Target, a MarR family transcriptional regulator from Anaerostipes: MNQEREIGTRFKHIHDKFTQHMNQKLRCLNVTYSQMELLLFLAEHQDRKITQKDIGEFMKVKHSTVIGILRRLEAKGFLYCVVDEENKRCRNVILTQKGLGLKCEMEAHRREEEQRIRRALSEEDSHKLYELLGKVLESLE

Starting minibinder: SAWDREKRRLHERFDRLYALVEFLLANGFISEEEAREMRRELDAASARSYRALRRAFGVEEEEEE

This is the structural model for those sequences.
Amino acid sequence: MNQEREIGTRFKHIHDKFTQHMNQKLRCLNVTYSQMELLLFLAEHQDRKITQKDIGEFMKVKHSTVIGILRRLEAKGFLYCVVDEENKRCRNVILTQKGLGLKCEMEAHRREEEQRIRRALSEEDSHKLYELLGKVLESLE
Amino acid sequence: SAWDREKRRLHERFDRLYALVEFLLANGFISEEEAREMRRELDAASARSYRALRRAFGVEEEEEE
Repeated sequence: MNQEREIGTRFKHIHDKFTQHMNQKLRCLNVTYSQMELLLFLAEHQDRKITQKDIGEFMKVKHSTVIGILRRLEAKGFLYCVVDEENKRCRNVILTQKGLGLKCEMEAHRREEEQRIRRALSEEDSHKLYELLGKVLESLE
Repeated sequence: SAWDREKRRLHERFDRLYALVEFLLANGFISEEEAREMRRELDAASARSYRALRRAFGVEEEEEE
């Protein structure tokens, strides 16, 4: 059986390579790709309260996964979590200045990787790929 | 809770120190190398302070994924 001809197998290989490459670029910042996504989400929403539940919805992962990521980021000093005084069932997630300080470099690495992907394709093929991936993603919801 | 209040106070204190480093760097009072060294020292100091705060409140970090 040659599983490498299956579209799903190709998605797995691309995801693994992309994640590996991004993690390598982010190593000097002491964050993983998943941690970067969470930190950028916080950096983009500093004007309002963000709860642990909000992060789970954003990342589309279960609550236990969110807690694990937050625990590691809190230990590194990039954020901290506190109970919401107005709703004690919710925990707010607060970005520190140390965490915010990573924003520009994290965005730059993400842009570089996007450009690397787009250089492998023509502009037309890049657009079509983006649209086709959107269709596949919606079918999986 | 007292734990949440002290945690917030600790992080807010270090936030001001990190911001000071960036101010000094942006205005040319220190070099990039000096800023990196200051950040490393703040990283170490904040980690020590956070560990001490956890001990004072009896909050041990669990090693779970």

Every structure and binding outcome described here was computed, and none was measured.

## Candidate 1: D43Q

D43, in the binder's second helix, formed a salt bridge with the target's K98. With D43Q, predicted binding fell sharply. The variant could not be placed reliably on the target. Glutamine is longer than aspartate and uncharged, so the starting design may have depended on the reach or charge of that pairing. It remained the running best.

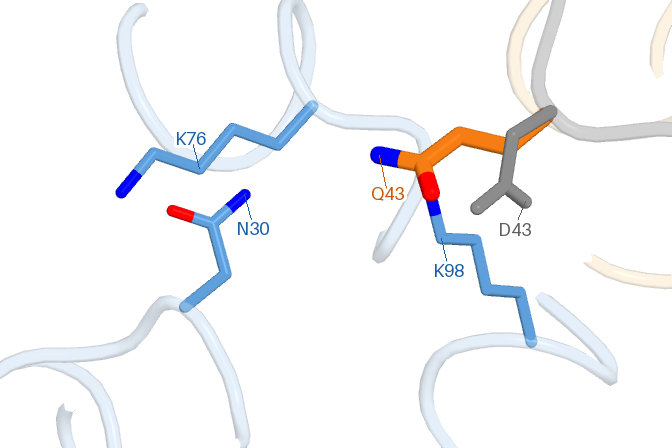
D43Q near the target's N30, K76 and K98, with the old side chain gray, the new one orange and target residues blue. Each close-up shows one of several predicted models, with close polar atoms joined by dashes; some don't hold up in repeat predictions, and the text doesn't count them.

## Candidate 2: H11A and E65Q

The binder's H11, in the first helix, rested against the target's Y80 and T96, while E65, at the end of the tail, had no consistent partner. The double mutant was predicted to be a far weaker binder than the running best. No dependable binding arrangement emerged. Losing the histidine ring was the likelier cause, although the mutations were not separated.

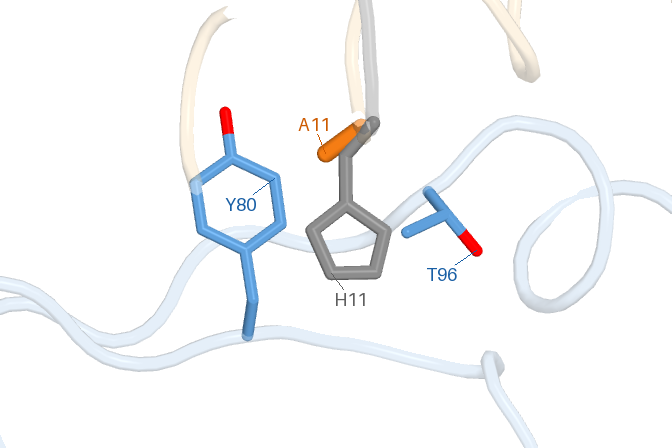
H11A beside the target's Y80 and T96, with the variant superimposed on the earlier pose.

## Candidate 3: E12L

E12, in the binder's first helix, only grazed the target's Y80. Between the running best and the E12L variant, the prediction favored the running best. Leucine found no lasting contact, though the binder's Y50 gained one with the target's A75. The contacts did not explain the decline, but a hydrophobic side chain may be ill suited to this peripheral spot.

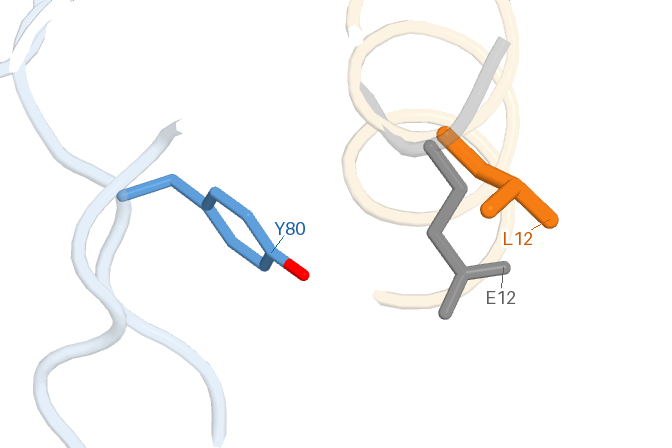
E12L beside the target's Y80.

## Candidate 4: D43G and Y50E

In the binder's second helix, D43 paired with the target's K98 and Y50 hydrogen-bonded to the target's E74. With both mutations, the target was expected to be held far more weakly. The model settled on no clear placement. Glycine removes a side chain and tends to destabilize helices, while glutamate at position 50 could repel E74, so either might have been responsible.

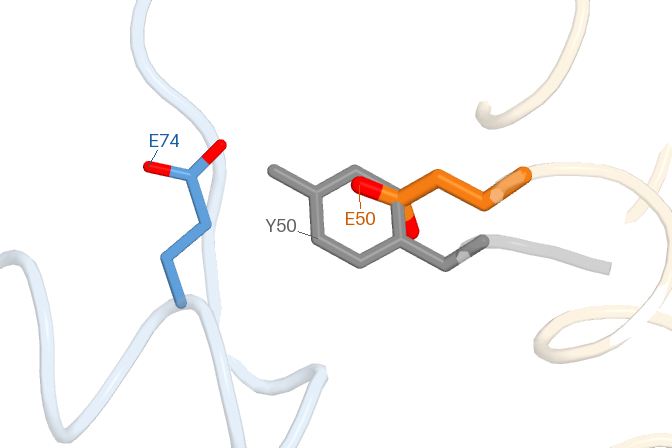
Y50E near the target's E74.

## Candidate 5: H11F

The binder's H11 lay against the target's Y80 and T96. When H11F was applied, predicted binding rose greatly. Phenylalanine kept both neighbors and also reached the target's E74 and G77, while the binder's Y50 picked up the target's A75. A larger, nonpolar ring probably filled this patch better, without burying polar atoms that need partners. H11F was carried forward as the new running best.

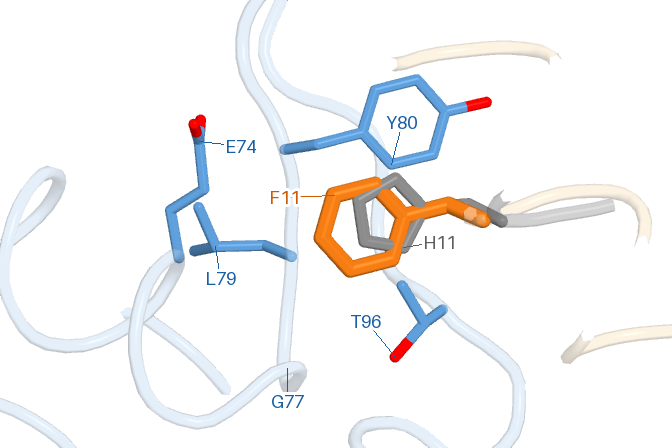
H11F among the target's E74, G77, L79, Y80 and T96.

## Candidate 6: E65R

E65, the binder's last residue, had no regular contact with the target. The E65R mutation was roughly neutral for predicted binding. Arginine found no partner either, which probably explained why reversing the charge mattered so little. The running best was unchanged.

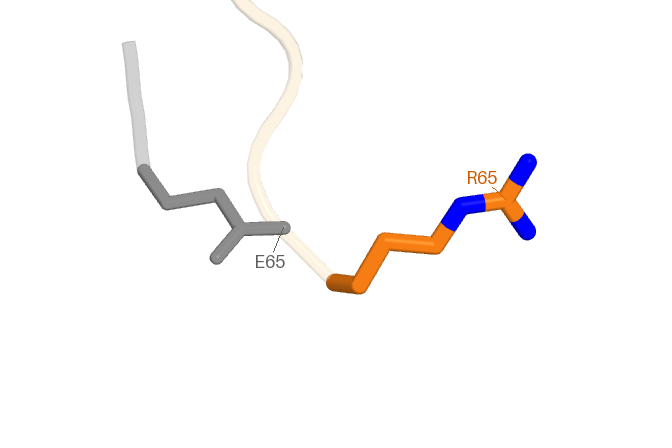
E65R, with the old binder superimposed on the new pose and no target residue near enough to draw.

## Candidate 7: E12R

The binder's E12 brushed the edge of the target's Y80. With E12R, computed binding stayed about where it was, and the mutation was not kept. Arginine made the same glancing contact. Together with the earlier leucine, this suggested that the position accepted either charge but might prefer to stay polar.

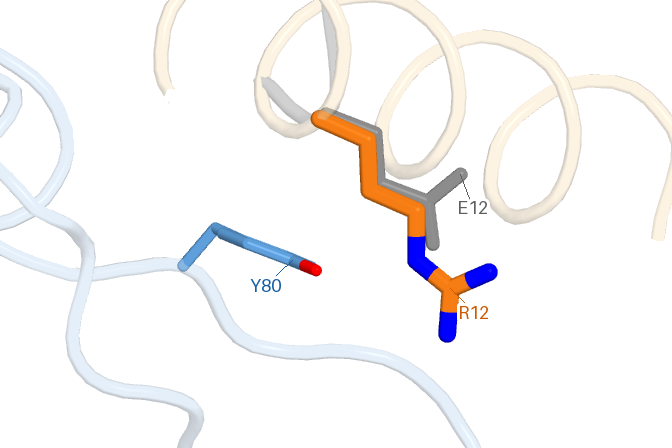
E12R beside the target's Y80.

## Candidate 8: Y18W and S46H

Y18, in the binder's first helix, leaned on the target's K98, while S46, in the second, had no stable contact. This variant was predicted to be a stronger binder than the running best.

W18 touched both Q97 and K98 of the target, whereas H46 remained without a partner. Elsewhere, the binder's F14 gained the target's G77 and K98, and its R8 gained V82. The binder's D4 lost its contact with the target's V82 and its hydrogen bond to the V83 backbone, and K7 came away from the target's Y80. Tryptophan's broad ring may have covered the carbon portions of Q97 and K98 better, but its effect was not isolated. Both mutations entered the running best.

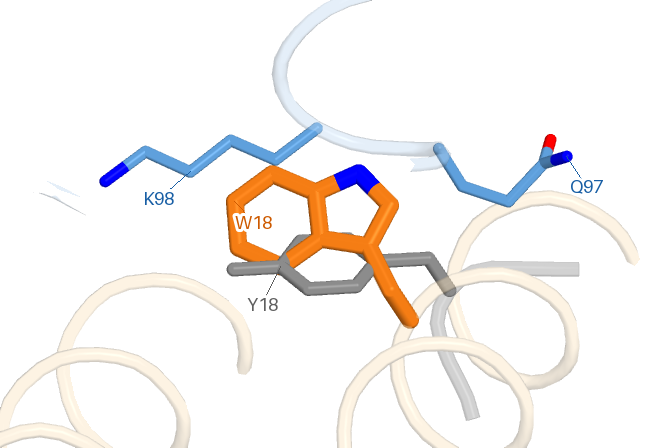
Y18W against the target's Q97 and K98.

## Candidate 9: R51K

R51, in the binder's second helix, made no sustained contact with the target. Neither the running best nor the R51K variant came out clearly ahead in predicted binding. Lysine kept the positive charge and likewise stayed clear of the target, so there was probably little to gain or lose. R51 was retained.

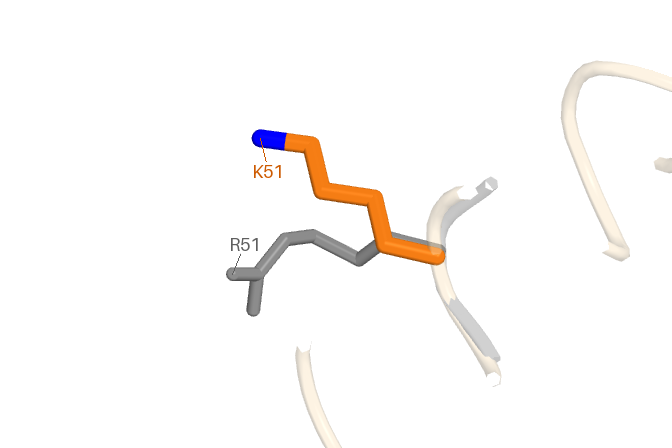
R51K, with no target residue close enough to show.

## Candidate 10: F14Y and D15E

In the binder's first helix, F14 nestled against the target's G77 and K98. Its neighbor D15 touched the target's T96 and Q97 and hydrogen-bonded to the Q97 backbone. With both mutations, the modelled hold on the target was much weaker.

Y14 kept G77 but lost K98, while E15 preserved all of aspartate's contacts. The binder's R54 also came close to the target's R71, putting positive charges together. Tyrosine's hydroxyl may have been hard to accommodate, or the longer glutamate may have strained the fit; this candidate could not distinguish the two.

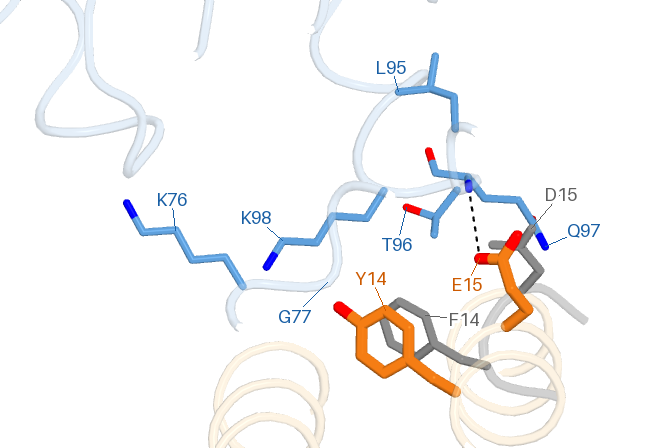
F14Y and D15E near the target's K76, G77, L95, T96, Q97 and K98.

## Candidate 11: E64K

E64, in the binder's tail, had no fixed partner on the target. When E64K was applied, predicted binding stayed essentially flat. Lysine formed no lasting contact either, as might be expected in a mobile tail, and the mutation was dropped.

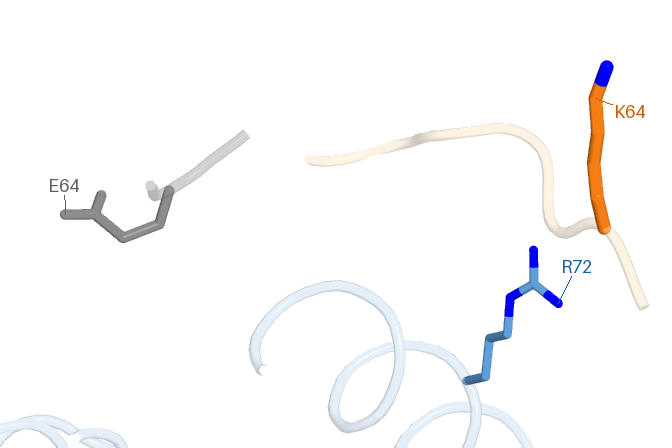
E64K near the target's R72, with the old binder superimposed on the new pose.

## Candidate 12: D15E and E64N

The binder's D15 sat against the target's T96 and Q97, bonding to the latter's backbone, while E64 was unengaged. Together, the mutations hurt predicted binding.

E15 again kept the same contacts and N64 made no steady ones, but the binder's F14 lost the target's G77 and K98. Since position 64 had tolerated lysine, D15E was the stronger suspect. Its extra methylene may have nudged the helix away from the target, so that preserving one hydrogen bond cost a neighbor its packing.

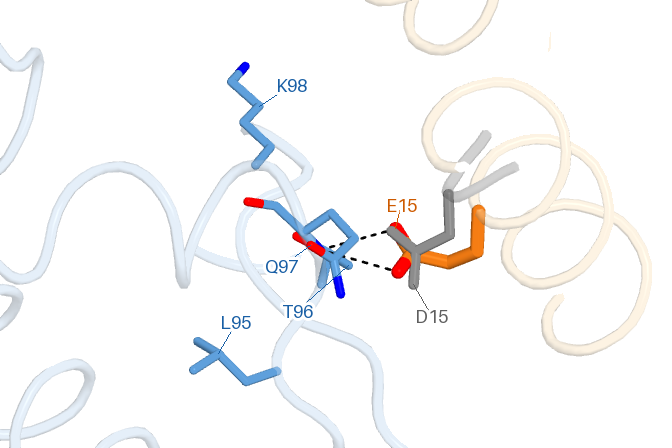
D15E beside the target's L95, T96, Q97 and K98.

## Candidate 13: F11A and W18Y

In the running best, F11 pressed against the target's E74 and Y80, and W18 against its Q97 and K98. With both made smaller, predicted binding dropped steeply.

The binder shifted on the target, with A11 touching only Y80 and Y18 only K98. The binder's F14 also lost the target's G77 and K98, and its R8 lost V82. The two large rings probably helped seat the whole helix, though their separate shares were unknown.

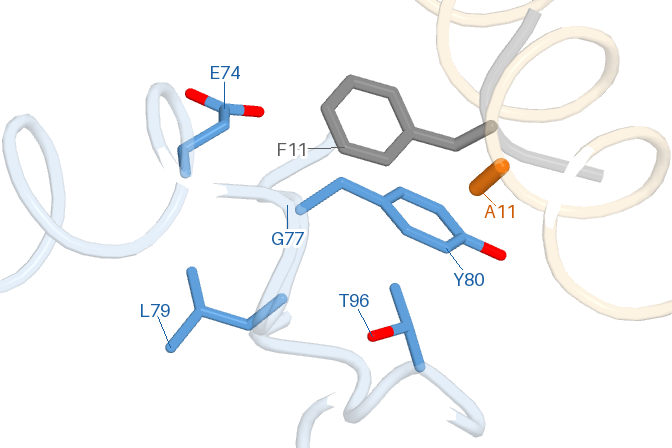
F11A among the target's E74, G77, L79, Y80 and T96.

## Candidate 14: D43S and E65Q

The binder's D43 lay against the target's K98 and formed a salt bridge with it, while E65 had no consistent partner. The variant was predicted to bind about as well as the running best, and was not adopted.

S43 hydrogen-bonded to K98, and Q65 touched the target's R72. The binder's D4 regained the target's V82 and the hydrogen bond to the V83 backbone. The salt bridge was therefore dispensable in this setting. Short, polar serine may have substituted where glutamine could not, but the improved binder or the other new contacts could also have cushioned the loss.

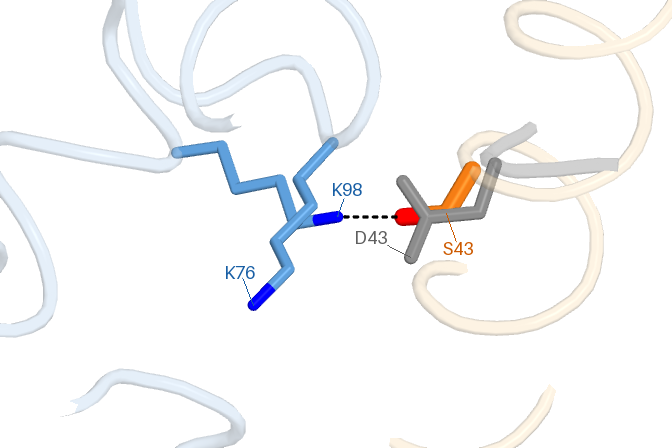
D43S near the target's K76 and K98.

## Candidate 15: E62A and E63Y

E62 and E63, in the binder's tail, each just skimmed the target's R71. Compared side by side, neither the variant nor the running best was the clearly better predicted binder. A62 had no regular contact, while Y63 settled against R71. Aromatic rings can stack on arginine, but any benefit may have been small or offset by losing two negative charges. Neither mutation was kept.

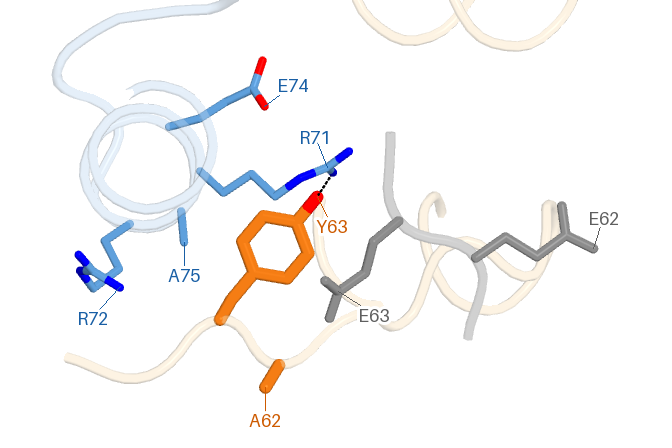
E62A and E63Y near the target's R71, R72, E74 and A75, with the old binder superimposed on the new pose.

## Candidate 16: F11L and E65K

The binder's F11 rested on the target's E74 and Y80, while E65 was free of steady contacts. With both mutations, the target was predicted to be held far more loosely.

L11 touched the same two residues and K65 stayed unengaged. The binder's E12 gained contact with the target's Y80, while D43 no longer packed against the target's K98. Position 65 had already tolerated a positive charge, which pointed to F11L, though it was not tested alone. Leucine is hydrophobic too, but probably could not replace the broad, flat face of phenylalanine.

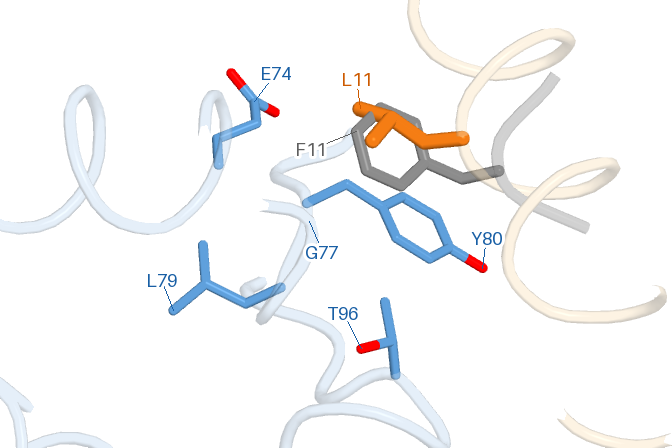
F11L among the target's E74, G77, L79, Y80 and T96.

## The final design and what the target favors

The overall best was candidate 8, which carried H11F, Y18W and S46H and was predicted to bind far better than the starting design.

Final sequence: SAWDREKRRLFERFDRLWALVEFLLANGFISEEEAREMRRELDAAHARSYRALRRAFGVEEEEEE

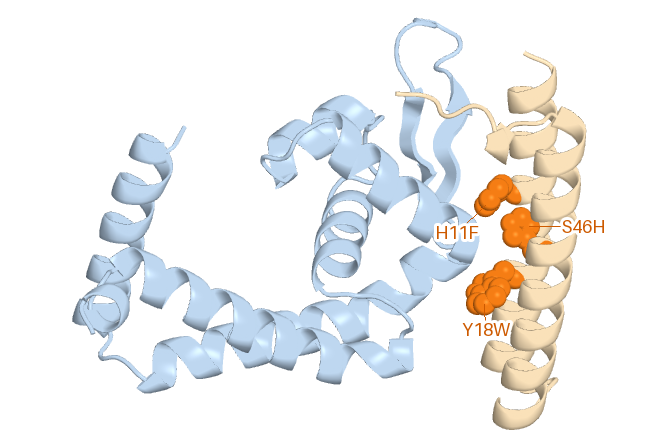
The final complex, with the target pale blue, the binder pale orange and the side chains that differ from the start as orange spheres.

The predictions favored a row of aromatic side chains along the binder's first helix. The best-supported choice was phenylalanine at position 11, against the target's E74 and Y80. It was joined by F14 on the target's G77 and K98, and W18 on its Q97 and K98. Between them, position 15 appeared to need the short aspartate that bonded to the target's Q97 backbone.

Polar contacts surrounded this row in the final model. The binder's D4, K7 and R8 formed salt bridges with the target's R91, E74 and E85, respectively, though those positions were never varied. From the second helix, Y50 hydrogen-bonded to the target's E74, and position 43 seemed to suit a short polar side chain facing the target's K98.

The predictions argued against glutamine at binder position 43 and leucine at 12, both tested in the starting design. With less certainty, because they came in pairs, they also disfavored smaller side chains at 11, tyrosine at 14, glutamate at 15 or 50, and glycine at 43. Mutations at position 51 and in the tail offered no clear predicted gain.